# Nanobody contacts with a Bacteroidota helix-turn-helix regulator

## The starting interface

The starting design is a 124-residue nanobody whose three CDR loops sit against a helix-turn-helix transcriptional regulator from Bacteroidota. All structures and binding changes described here are computational predictions, not experimental observations.

Target sequence: MKTNACSFNKNPHPSPSASLKAIADTIYVIGGKWRLQIIVAVSERPRRFNELQRLLTGISARVLSNELKELELIGFIVRRVDAQTTPVLINYTLADYSFSLHEVVQAMIRWGLSHQELVKHSKP

Starting nanobody: QVKLEESGGGLVQAGGSLRLSCAASERTDGFYAMAWFRQAPGAEREFVAVIKGITDTTYYADSVKGRFTISRDNAKVTVYLQMNNLKREDTAVYFCAVQKRWGEYGIPESYDYWGQGTQVTVSS

Predicted complex (target, then binder):
């Protein structure tokens, strides 16, 4: 008996139109230049505003402030006050929902690193 | 409650290799970090290696860099510690731990759940 390409016991693959909708929804929520970079920086450890601005070279304070407000609203980060420091320190941390992005972040990192190597070795 | 079970410990000659496994009752990419610690007789528990939840970024104690590798399986339910070029000073009980709430990765007190430990003994 020859094998067929199609797997069994798997969920059906989404239709082309369902795939387009899913990608569009994803981009709407986490797209843009800075959102995933902020999530990655905060995933390492709690970050202050100025620390994030230094890590994200080229971001303005206005843009960073807006992105942080949006990420808070969506539920990816939490703004926390650490009253034990002098002066009082404000940190940004991950909300639990951000851990649902692990596979997305991993795929982007893998592809980005591979692409980077390909471009370096393909240039004359 | 996260349950952790270590395995793969044993007796090995210096210069040899072992691979430790830590099976988790939950997906390991839903944590800030998973780590390996070790404790030699009469010593405090010391940091060995960590893998971060979202990015899979890894950090190592200086004493094991270049010899030990932390990783996780594709299903994200098992974390491994590959230990190469083992030395007598690597003899210890090895523990896996998870950090569900953020803390400094090198401090045992920042980890919320621990395995029972597995013995690694390196003979001369």
């Amino acid at each position: 008996m020859k094998t067929n390409a199609c797997s069994f016991n798997k969920n059906p693959h989404p239709s082309p139109s369902a795939s387009l909708k899913a990608i569009a929804d994803t981009i709407y929520v986490i797209g843009g230049k800075w959102r995933l970079q902020i999530i990655v920086a905060v995933s390492e450890r709690p970050r202050r505003f100025n620390e994030l601005q230094r890590l994200l070279t080229g971001i303005s304070a206005r843009v960073l402030s807006n992105e942080l407000k949006e990420l808070e609203l969506i539920g990816f980060i939490v703004r926390r006050v650490d009253a034990q420091t002098t002066p009082v320190l404000i940190n940004y941390t991950l909300a639990d929902y951000s851990f649902s992005l692990h596979e997305v972040v991993q795929a982007m990192i893998r592809w980005g690193l591979s692409h980077q190597e390909l471009v370096k070795h393909s240039k004359p | 409650q996260v349950k952790l079970e270590e395995s793969g410990g044993g007796l090995v000659q210096a210069g040899g290799s072992l691979r430790l496994s830590c099976a988790a009752s939950e997906r390991t990419d839903g944590f800030y970090a998973m780590a390996w610690f070790r404790q030699a007789p009469g010593a405090e528990r010391e940091f060995v290696a960590v893998i971060k939840g979202i990015t899979d970024t890894t950090y190592y104690a200086d004493s094991v860099k270049g010899r030990f590798t932390i990783s996780r399986d594709n299903a994200k339910v098992t974390v491994y510690l590959q230990m190469n070029n083992l030395k007598r000073e690597d003899t210890a009980v090895y523990f896996c731990a998870v950090q569900k709430r953020w803390g400094e990765y090198g401090i045992p007190e920042s980890y919320d759940y621990w395995g029972q430990g597995t013995q690694v003994t390196v003979s001369s």

Numbering is sequential along each chain and follows no antibody scheme. Mutations are always in the binder, and the residues they contact belong to the target.

In CDR2, Ile54 lies among target Ser43, Leu94, Ser98, Phe99 and Val105, while Asp56 hydrogen-bonds to target His102, and Lys52 and Tyr59 hold target Glu44. CDR1 lays Tyr32 against target Leu94 and Phe99 and pairs Arg27 with target Glu103. In CDR3, Trp102 covers target Arg45 and Pro46.

## The loops around target Phe99 and Glu44

The first mutant is Tyr32Trp+Glu109Asp. Tyr32 hydrogen-bonds to the backbone of target Leu94, while Glu109 has no lasting contact. With both mutations in place, predicted binding is stronger than for the starting design, and this becomes the current lead. Trp32 gives up the hydrogen bond but keeps Leu94 and Phe99 and adds Ser43. Asp109 stays out of contact, so the broader ring is the likelier cause, though it is not tested alone.

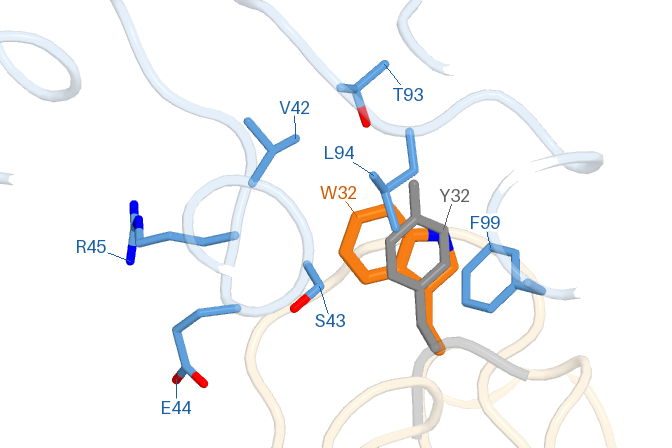
Tyr32Trp near target Ser43, Leu94 and Phe99, with the old side chain gray, the new one orange and target residues blue. Here and below, any dashes link polar atoms that lie close in one sampled model; the text follows the consensus of the predictions, so the two can differ.

Asp56Thr+Trp102Ser changes an aspartate that meets target His102 and Gln106 and the ring lying over Arg45 and Pro46. For this variant, the computed strength of binding shrinks sharply. No reliable bound arrangement emerges. Serine cannot cover the surface an indole does, which may explain part of the loss.

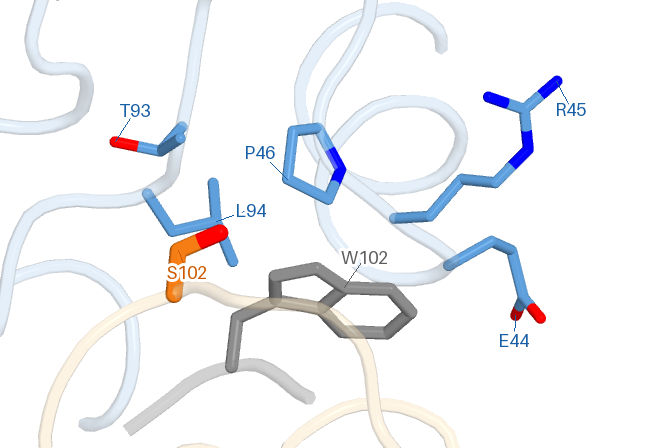
Trp102Ser beside target Glu44, Arg45 and Pro46.

Gly30Phe+Gly53Leu replaces two glycines that graze target Phe99 and His102, respectively. Modeling suggests that the binder loses much of its affinity. Its position on the target becomes uncertain, perhaps because the added bulk crowds the interface or reshapes a loop.

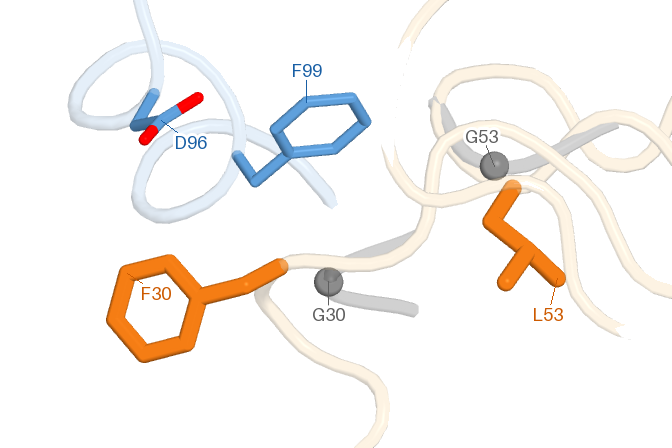
Gly30Phe+Gly53Leu with target Asp96 and Phe99.

In Phe31Leu+Gly53Lys+Tyr59Ile, the first two original residues only brush target Phe99 and His102, while Tyr59 hydrogen-bonds to Glu44. The binder is now predicted to bind far less readily. It has no dependable placement to inspect, but removing the tyrosine hydroxyl and putting a long, charged chain at position 53 are both plausible costs.

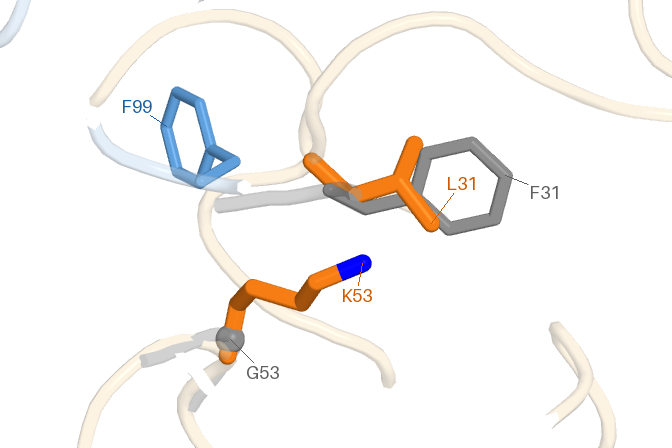
Gly53Lys+Phe31Leu with target Phe99.

## CDR2 and the helix carrying target His102

Thr55Glu+Asp56Thr alters neighbors: Thr55 rests on target Val40 and bonds to Gln106 through its backbone, and Asp56 bonds to His102. This pair tends to worsen modelled binding severely. The model cannot settle on a complex. A carboxylate beside the nonpolar Val40 may be unfavorable, although the two mutations cannot be separated.

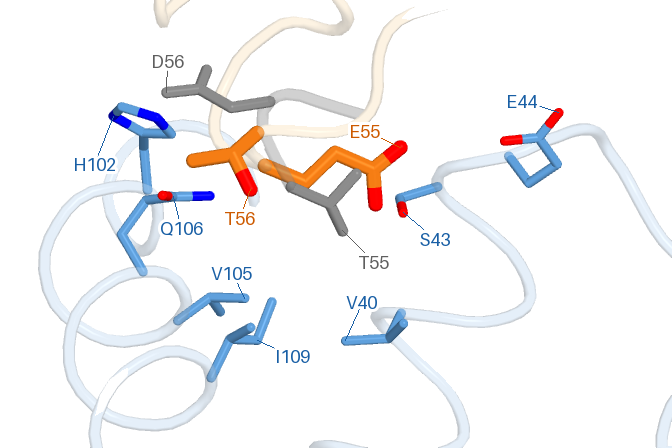
Thr55Glu+Asp56Thr laid onto the earlier design's pose, with target Val40, His102, Gln106 and Ile109.

Gly30Ile+Ile54Val+Tyr59Leu changes the glycine near target Phe99, the isoleucine nestled among Ser43, Leu94, Phe99 and Val105, and the tyrosine bonded to Glu44. Swapping these in is expected to leave a far weaker binder. No trustworthy arrangement results. Valine may underfill the pocket, and leucine cannot supply the tyrosine's hydrogen bond.

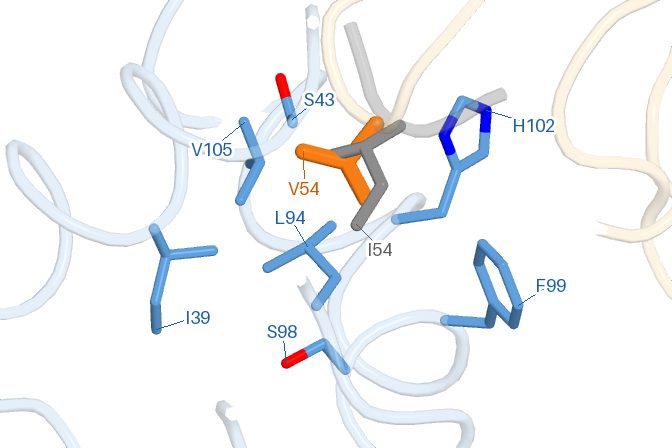
Ile54Val among target Ser43, Leu94, Phe99 and Val105.

Asp29Leu+Phe31Leu+Asp56Gly removes both aspartates that contact target His102, along with a ring that skims Phe99. Asp29 also sits near the like charge of target Glu103. With these mutations in place, predicted binding is much weaker than for the current lead. Any relief of charge repulsion seems outweighed, but the complex is too uncertain to show why.

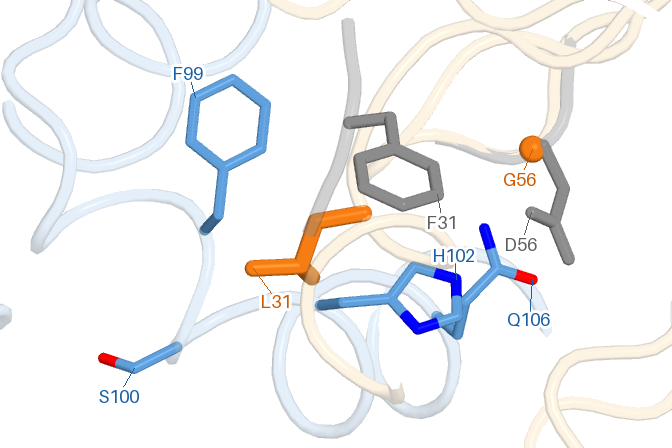
Phe31Leu+Asp56Gly laid onto the earlier design's pose, with target Phe99, His102 and Gln106.

Arg27Lys+Asp56Asn+Tyr59Leu involves three polar links: a salt bridge to target Glu103 and hydrogen bonds to His102 and Glu44. For this variant, the modelled strength of binding shrinks greatly. Lys27 and Leu59 make no lasting contact, and Asn56 bonds to Gln106 instead of His102. Binder Lys52 gains a salt bridge with Glu44, apparently too little to replace the lost links.

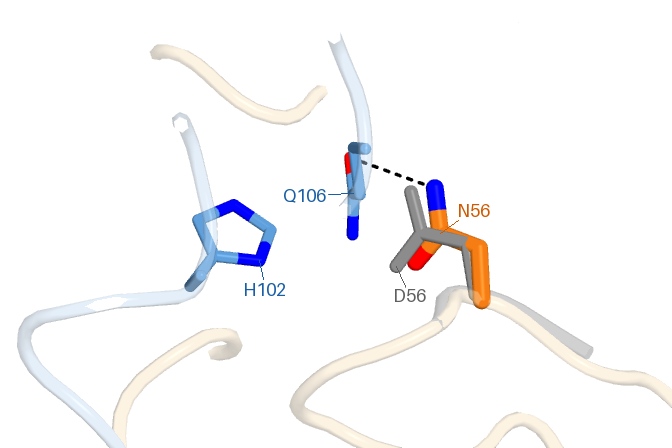
Asp56Asn beside target His102 and Gln106.

Asp29Trp+Ile54Leu+Ser110Asp changes the aspartate by target His102 and Glu103, the pocket isoleucine, and a CDR3 serine with no regular partner. Modeling suggests that the binder gains affinity, and all three mutations pass into the current lead.

Trp29 spreads over target Asp96, Tyr97, Phe99 and Ser100. Leu54 keeps the pocket contacts and adds His102 and a backbone hydrogen bond to Ser43, while Asp110 stays unengaged. Binder Lys100 forms a salt bridge with target Asp96, Trp32 reaches Arg45 and Asn74 meets His102, though Thr55 releases Val40 and Gln106. Better pocket fit, more aromatic surface and less repulsion near Glu103 could all contribute.

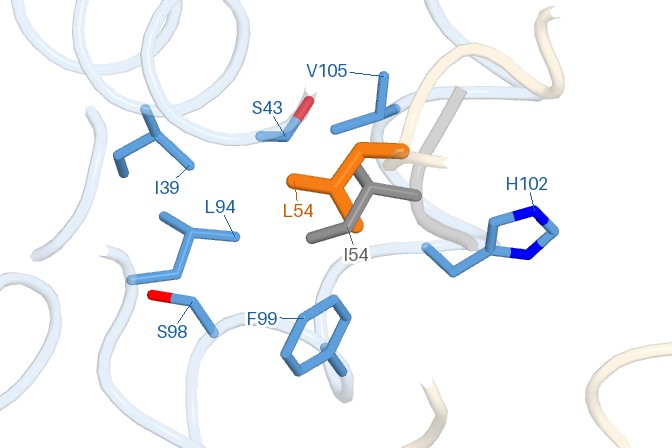
Ile54Leu among target Ser43, Leu94, Phe99, His102 and Val105.

In Gly53Val+Thr57Tyr+Trp102Tyr, the glycine and threonine have only glancing contacts, whereas Trp102 covers target Arg45 and Pro46 and bonds to the Glu44 backbone. The binder is now computed to bind much less readily. Tyr102 keeps the packing without that bond, and Tyr57 merely grazes Glu44. Val53 meets Phe99 while binder Trp29 shifts to His102. The missing bond or a loop displaced by valine may be responsible.

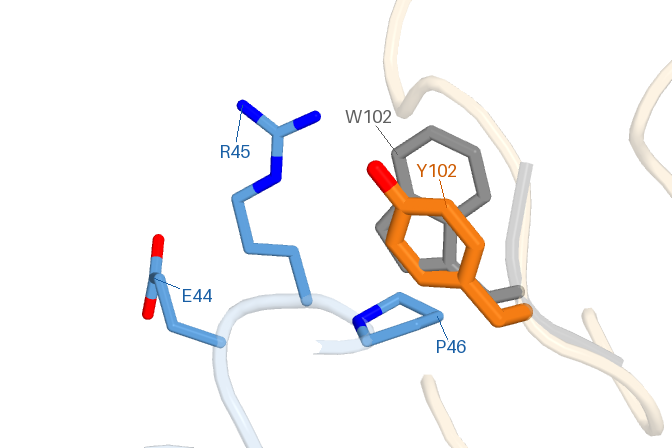
Trp102Tyr against target Glu44, Arg45 and Pro46.

## CDR1 and the surface around target Asp96

Trp29Ile+Thr55Asn replaces the indole spanning target Asp96, Tyr97, Phe99 and Ser100, and a threonine now resting on Ile109. The combination tends to worsen predicted binding greatly. Asn55 touches Val40 and bonds to Glu44, but Ile29 finds no stable partner and binder Trp32 leaves Leu94 and Phe99. Reduced aromatic coverage by CDR1 probably outweighs the new bond.

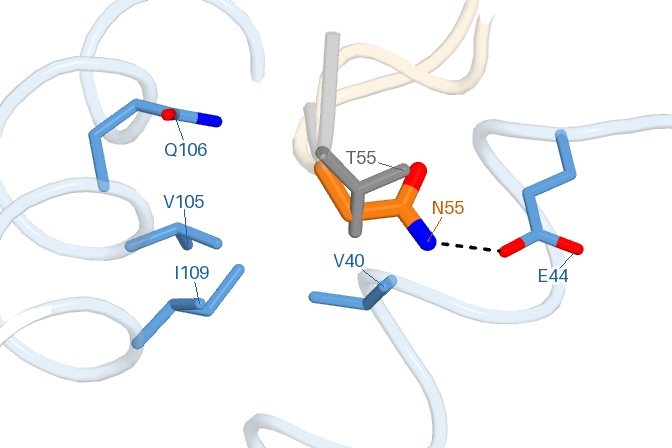
Thr55Asn near target Val40, Glu44 and Ile109.

Gly30Met+Trp32Tyr changes the glycine at the edge of target Asp96 and Phe99, and reverts the tryptophan that covers Ser43 through Pro46, Leu94 and Phe99. Swapping these in is predicted to leave a much weaker binder. Met30 leans on Asp96, but Tyr32 makes only faint contacts and binder Trp29 leaves most of its patch. This supports a preference for the larger ring at 32 without isolating it.

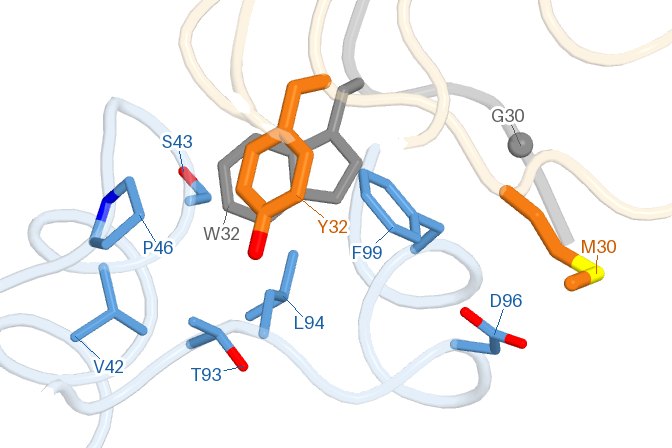
Trp32Tyr+Gly30Met with target Ser43, Leu94, Asp96 and Phe99.

Gly30Gln+Phe31Tyr alters two residues that lightly touch target Phe99. With both in place, computed binding is weaker than for the current lead. Gln30 settles against Phe99 and Tyr31 remains peripheral. The salt bridge from binder Lys100 to target Asp96 disappears, which may cost more than the glutamine adds.

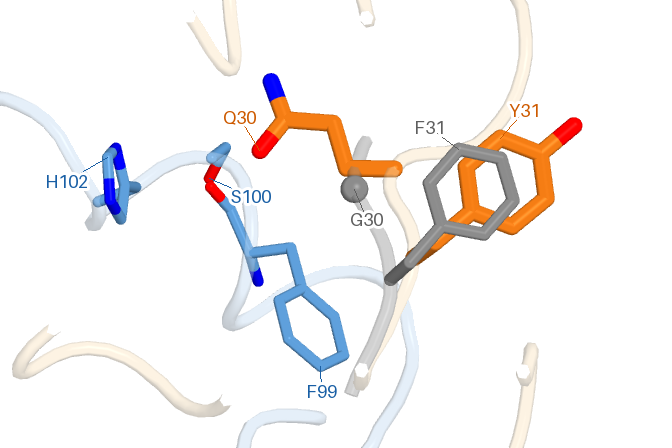
Gly30Gln+Phe31Tyr near target Phe99, Ser100 and His102.

Gly30Ala+Tyr59Lys adds a methyl group near target Asp96 and Phe99 and replaces the tyrosine bonded to Glu44. For this variant, the predicted strength of binding shrinks. Ala30 only brushes Asp96, and Lys59 makes no lasting contact despite a charge that could suit Glu44. Losing both the tyrosine's bond and the salt bridge from binder Lys100 is a plausible explanation.

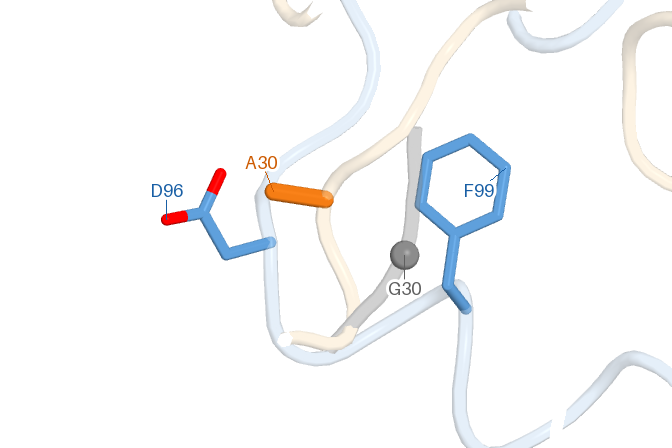
Gly30Ala near target Asp96 and Phe99, with the old binder laid onto the new pose.

## The pocket by target Val105 and its rim

Gly53Asp+Leu54Phe changes the glycine skirting target Ser43 and His102 and the leucine in the pocket. Modeling suggests a large loss of affinity. Phe54 still occupies the pocket, reaching Ile39 and Val40, and the Asp53 backbone bonds to His102. That histidine loses its bond to binder Asp56 and its contact with Asn74. The ring may be too bulky or the new charge poorly placed, but the contacts alone do not explain so large a drop.

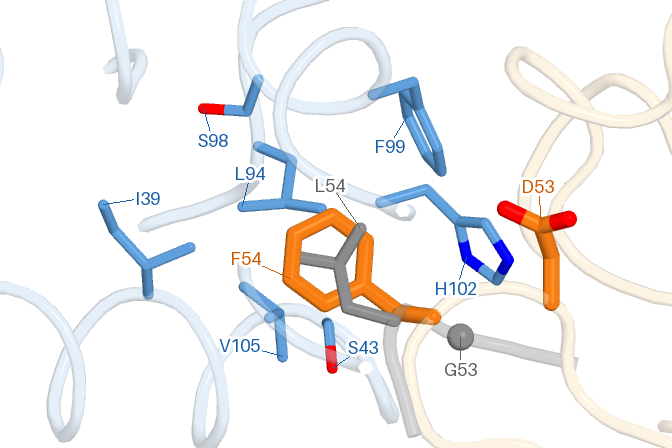
Leu54Phe+Gly53Asp among target Ile39, Ser43, Phe99, His102 and Val105.

Gly30Arg+Phe31Trp+Thr55Val replaces the two residues on the fringe of target Phe99 and the threonine against Ile109. The binder is now expected to bind less readily. Arg30 bonds to the Asp96 backbone and lies on Phe99, Val55 touches Val40 and Ile109, and Trp31 stays marginal. Binder Lys100 loses its salt bridge and Trp29 leaves target Ser100, so disturbed neighbors may offset the local gains.

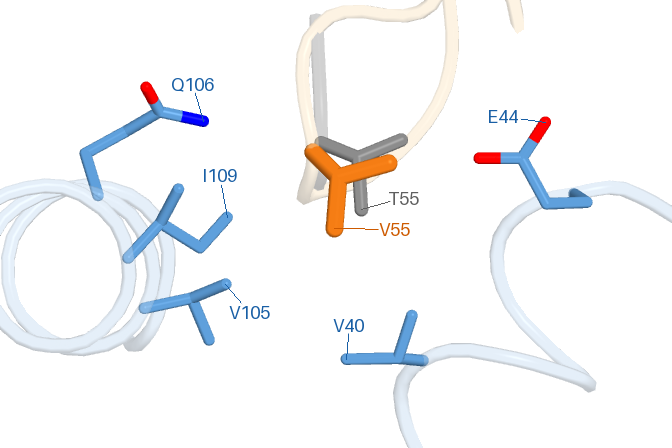
Thr55Val near target Val40, Gln106 and Ile109.

Gly30Asn+Asp56Gly changes the glycine close to target Asp96 and Phe99, and the aspartate that bonds to His102 and leans on Gln106. This pair tends to improve predicted binding and becomes the current lead.

Neither new residue makes more than a passing contact. Binder Leu54, however, now reaches target Ile39 and Leu101, and Trp29 trades Asp96, Tyr97 and Phe99 for His102. Glycine at 56 may let CDR2 seat more deeply. Asp56Gly also appears in an earlier mutant that fares very poorly, so any benefit seems to depend on the surrounding residues, and Asn30 may share the credit.

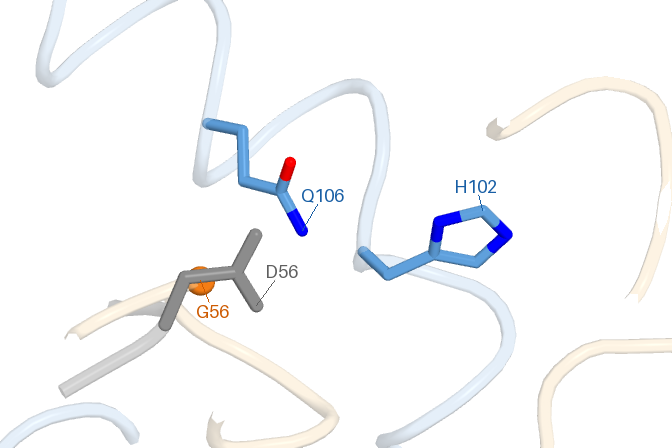
Asp56Gly beside target His102 and Gln106.

Lys52Arg+Trp102Tyr changes two residues that each hydrogen-bond to the backbone of target Glu44. Swapping these in is predicted to leave a weaker binder. Arg52 keeps its bond and adds a salt bridge to Glu44, while Tyr102 again covers Arg45 and Pro46 without the backbone bond. The indole NH probably offers a geometry that tyrosine cannot match.

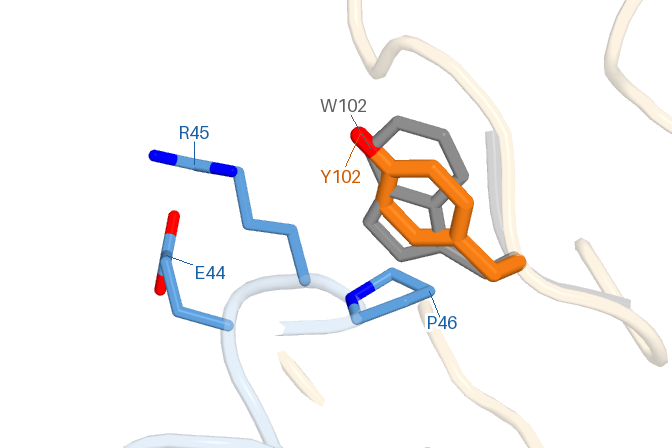
Trp102Tyr with target Glu44, Arg45 and Pro46.

## The whole interface

The best design overall carries Asp29Trp+Gly30Asn+Tyr32Trp+Ile54Leu+Asp56Gly+Glu109Asp+Ser110Asp. It is predicted to bind far better than the starting design, and its interface is modelled with confidence.

Final nanobody: QVKLEESGGGLVQAGGSLRLSCAASERTWNFWAMAWFRQAPGAEREFVAVIKGLTGTTYYADSVKGRFTISRDNAKVTVYLQMNNLKREDTAVYFCAVQKRWGEYGIPDDYDYWGQGTQVTVSS

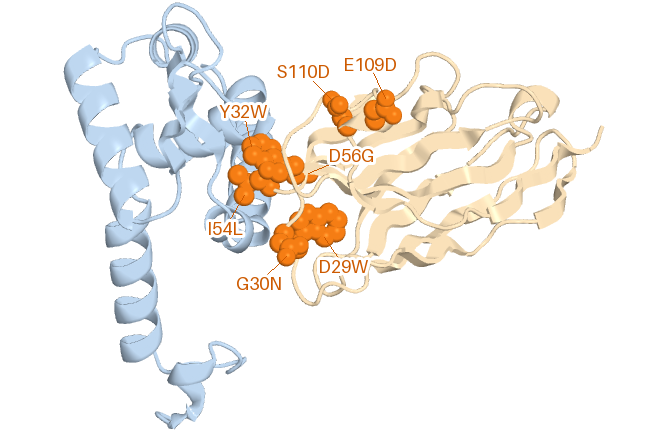
The final complex, with the target pale blue, the binder pale orange and side chains that differ from the start as orange spheres.

## What the target wants from a binder

The predictions favor a nonpolar center built on binder positions 54 and 32. Leucine at 54 suits the pocket lined by target Ile39, Ser43, Phe99, Leu101, His102 and Val105, and tryptophan at 32 covers the adjoining Leu94 and Phe99. Tryptophan at 29 lies on target His102, and the compact Thr55 meets target Val40 and Ile109.

Around that center, they favor well-placed hydrogen-bond donors. Binder Lys52, Tyr59 and Trp102 converge on target Glu44, with the tryptophan also covering Arg45 and Pro46, and framework Arg72 bonds to target His102. Position 56 can do without a side chain in the design that has Asn30.

Mutants fare worse when they put a side chain at 53, valine or phenylalanine at 54, or a replacement at Thr55, Tyr59 or Trp102. So do those that change Phe31 or replace Gly30 with any residue tried other than asparagine. Every mutant combines mutations, so these preferences are inferences. Overall, the predictions favor filling the pocket and keeping the bonds to target Glu44 over adding contacts at the rim.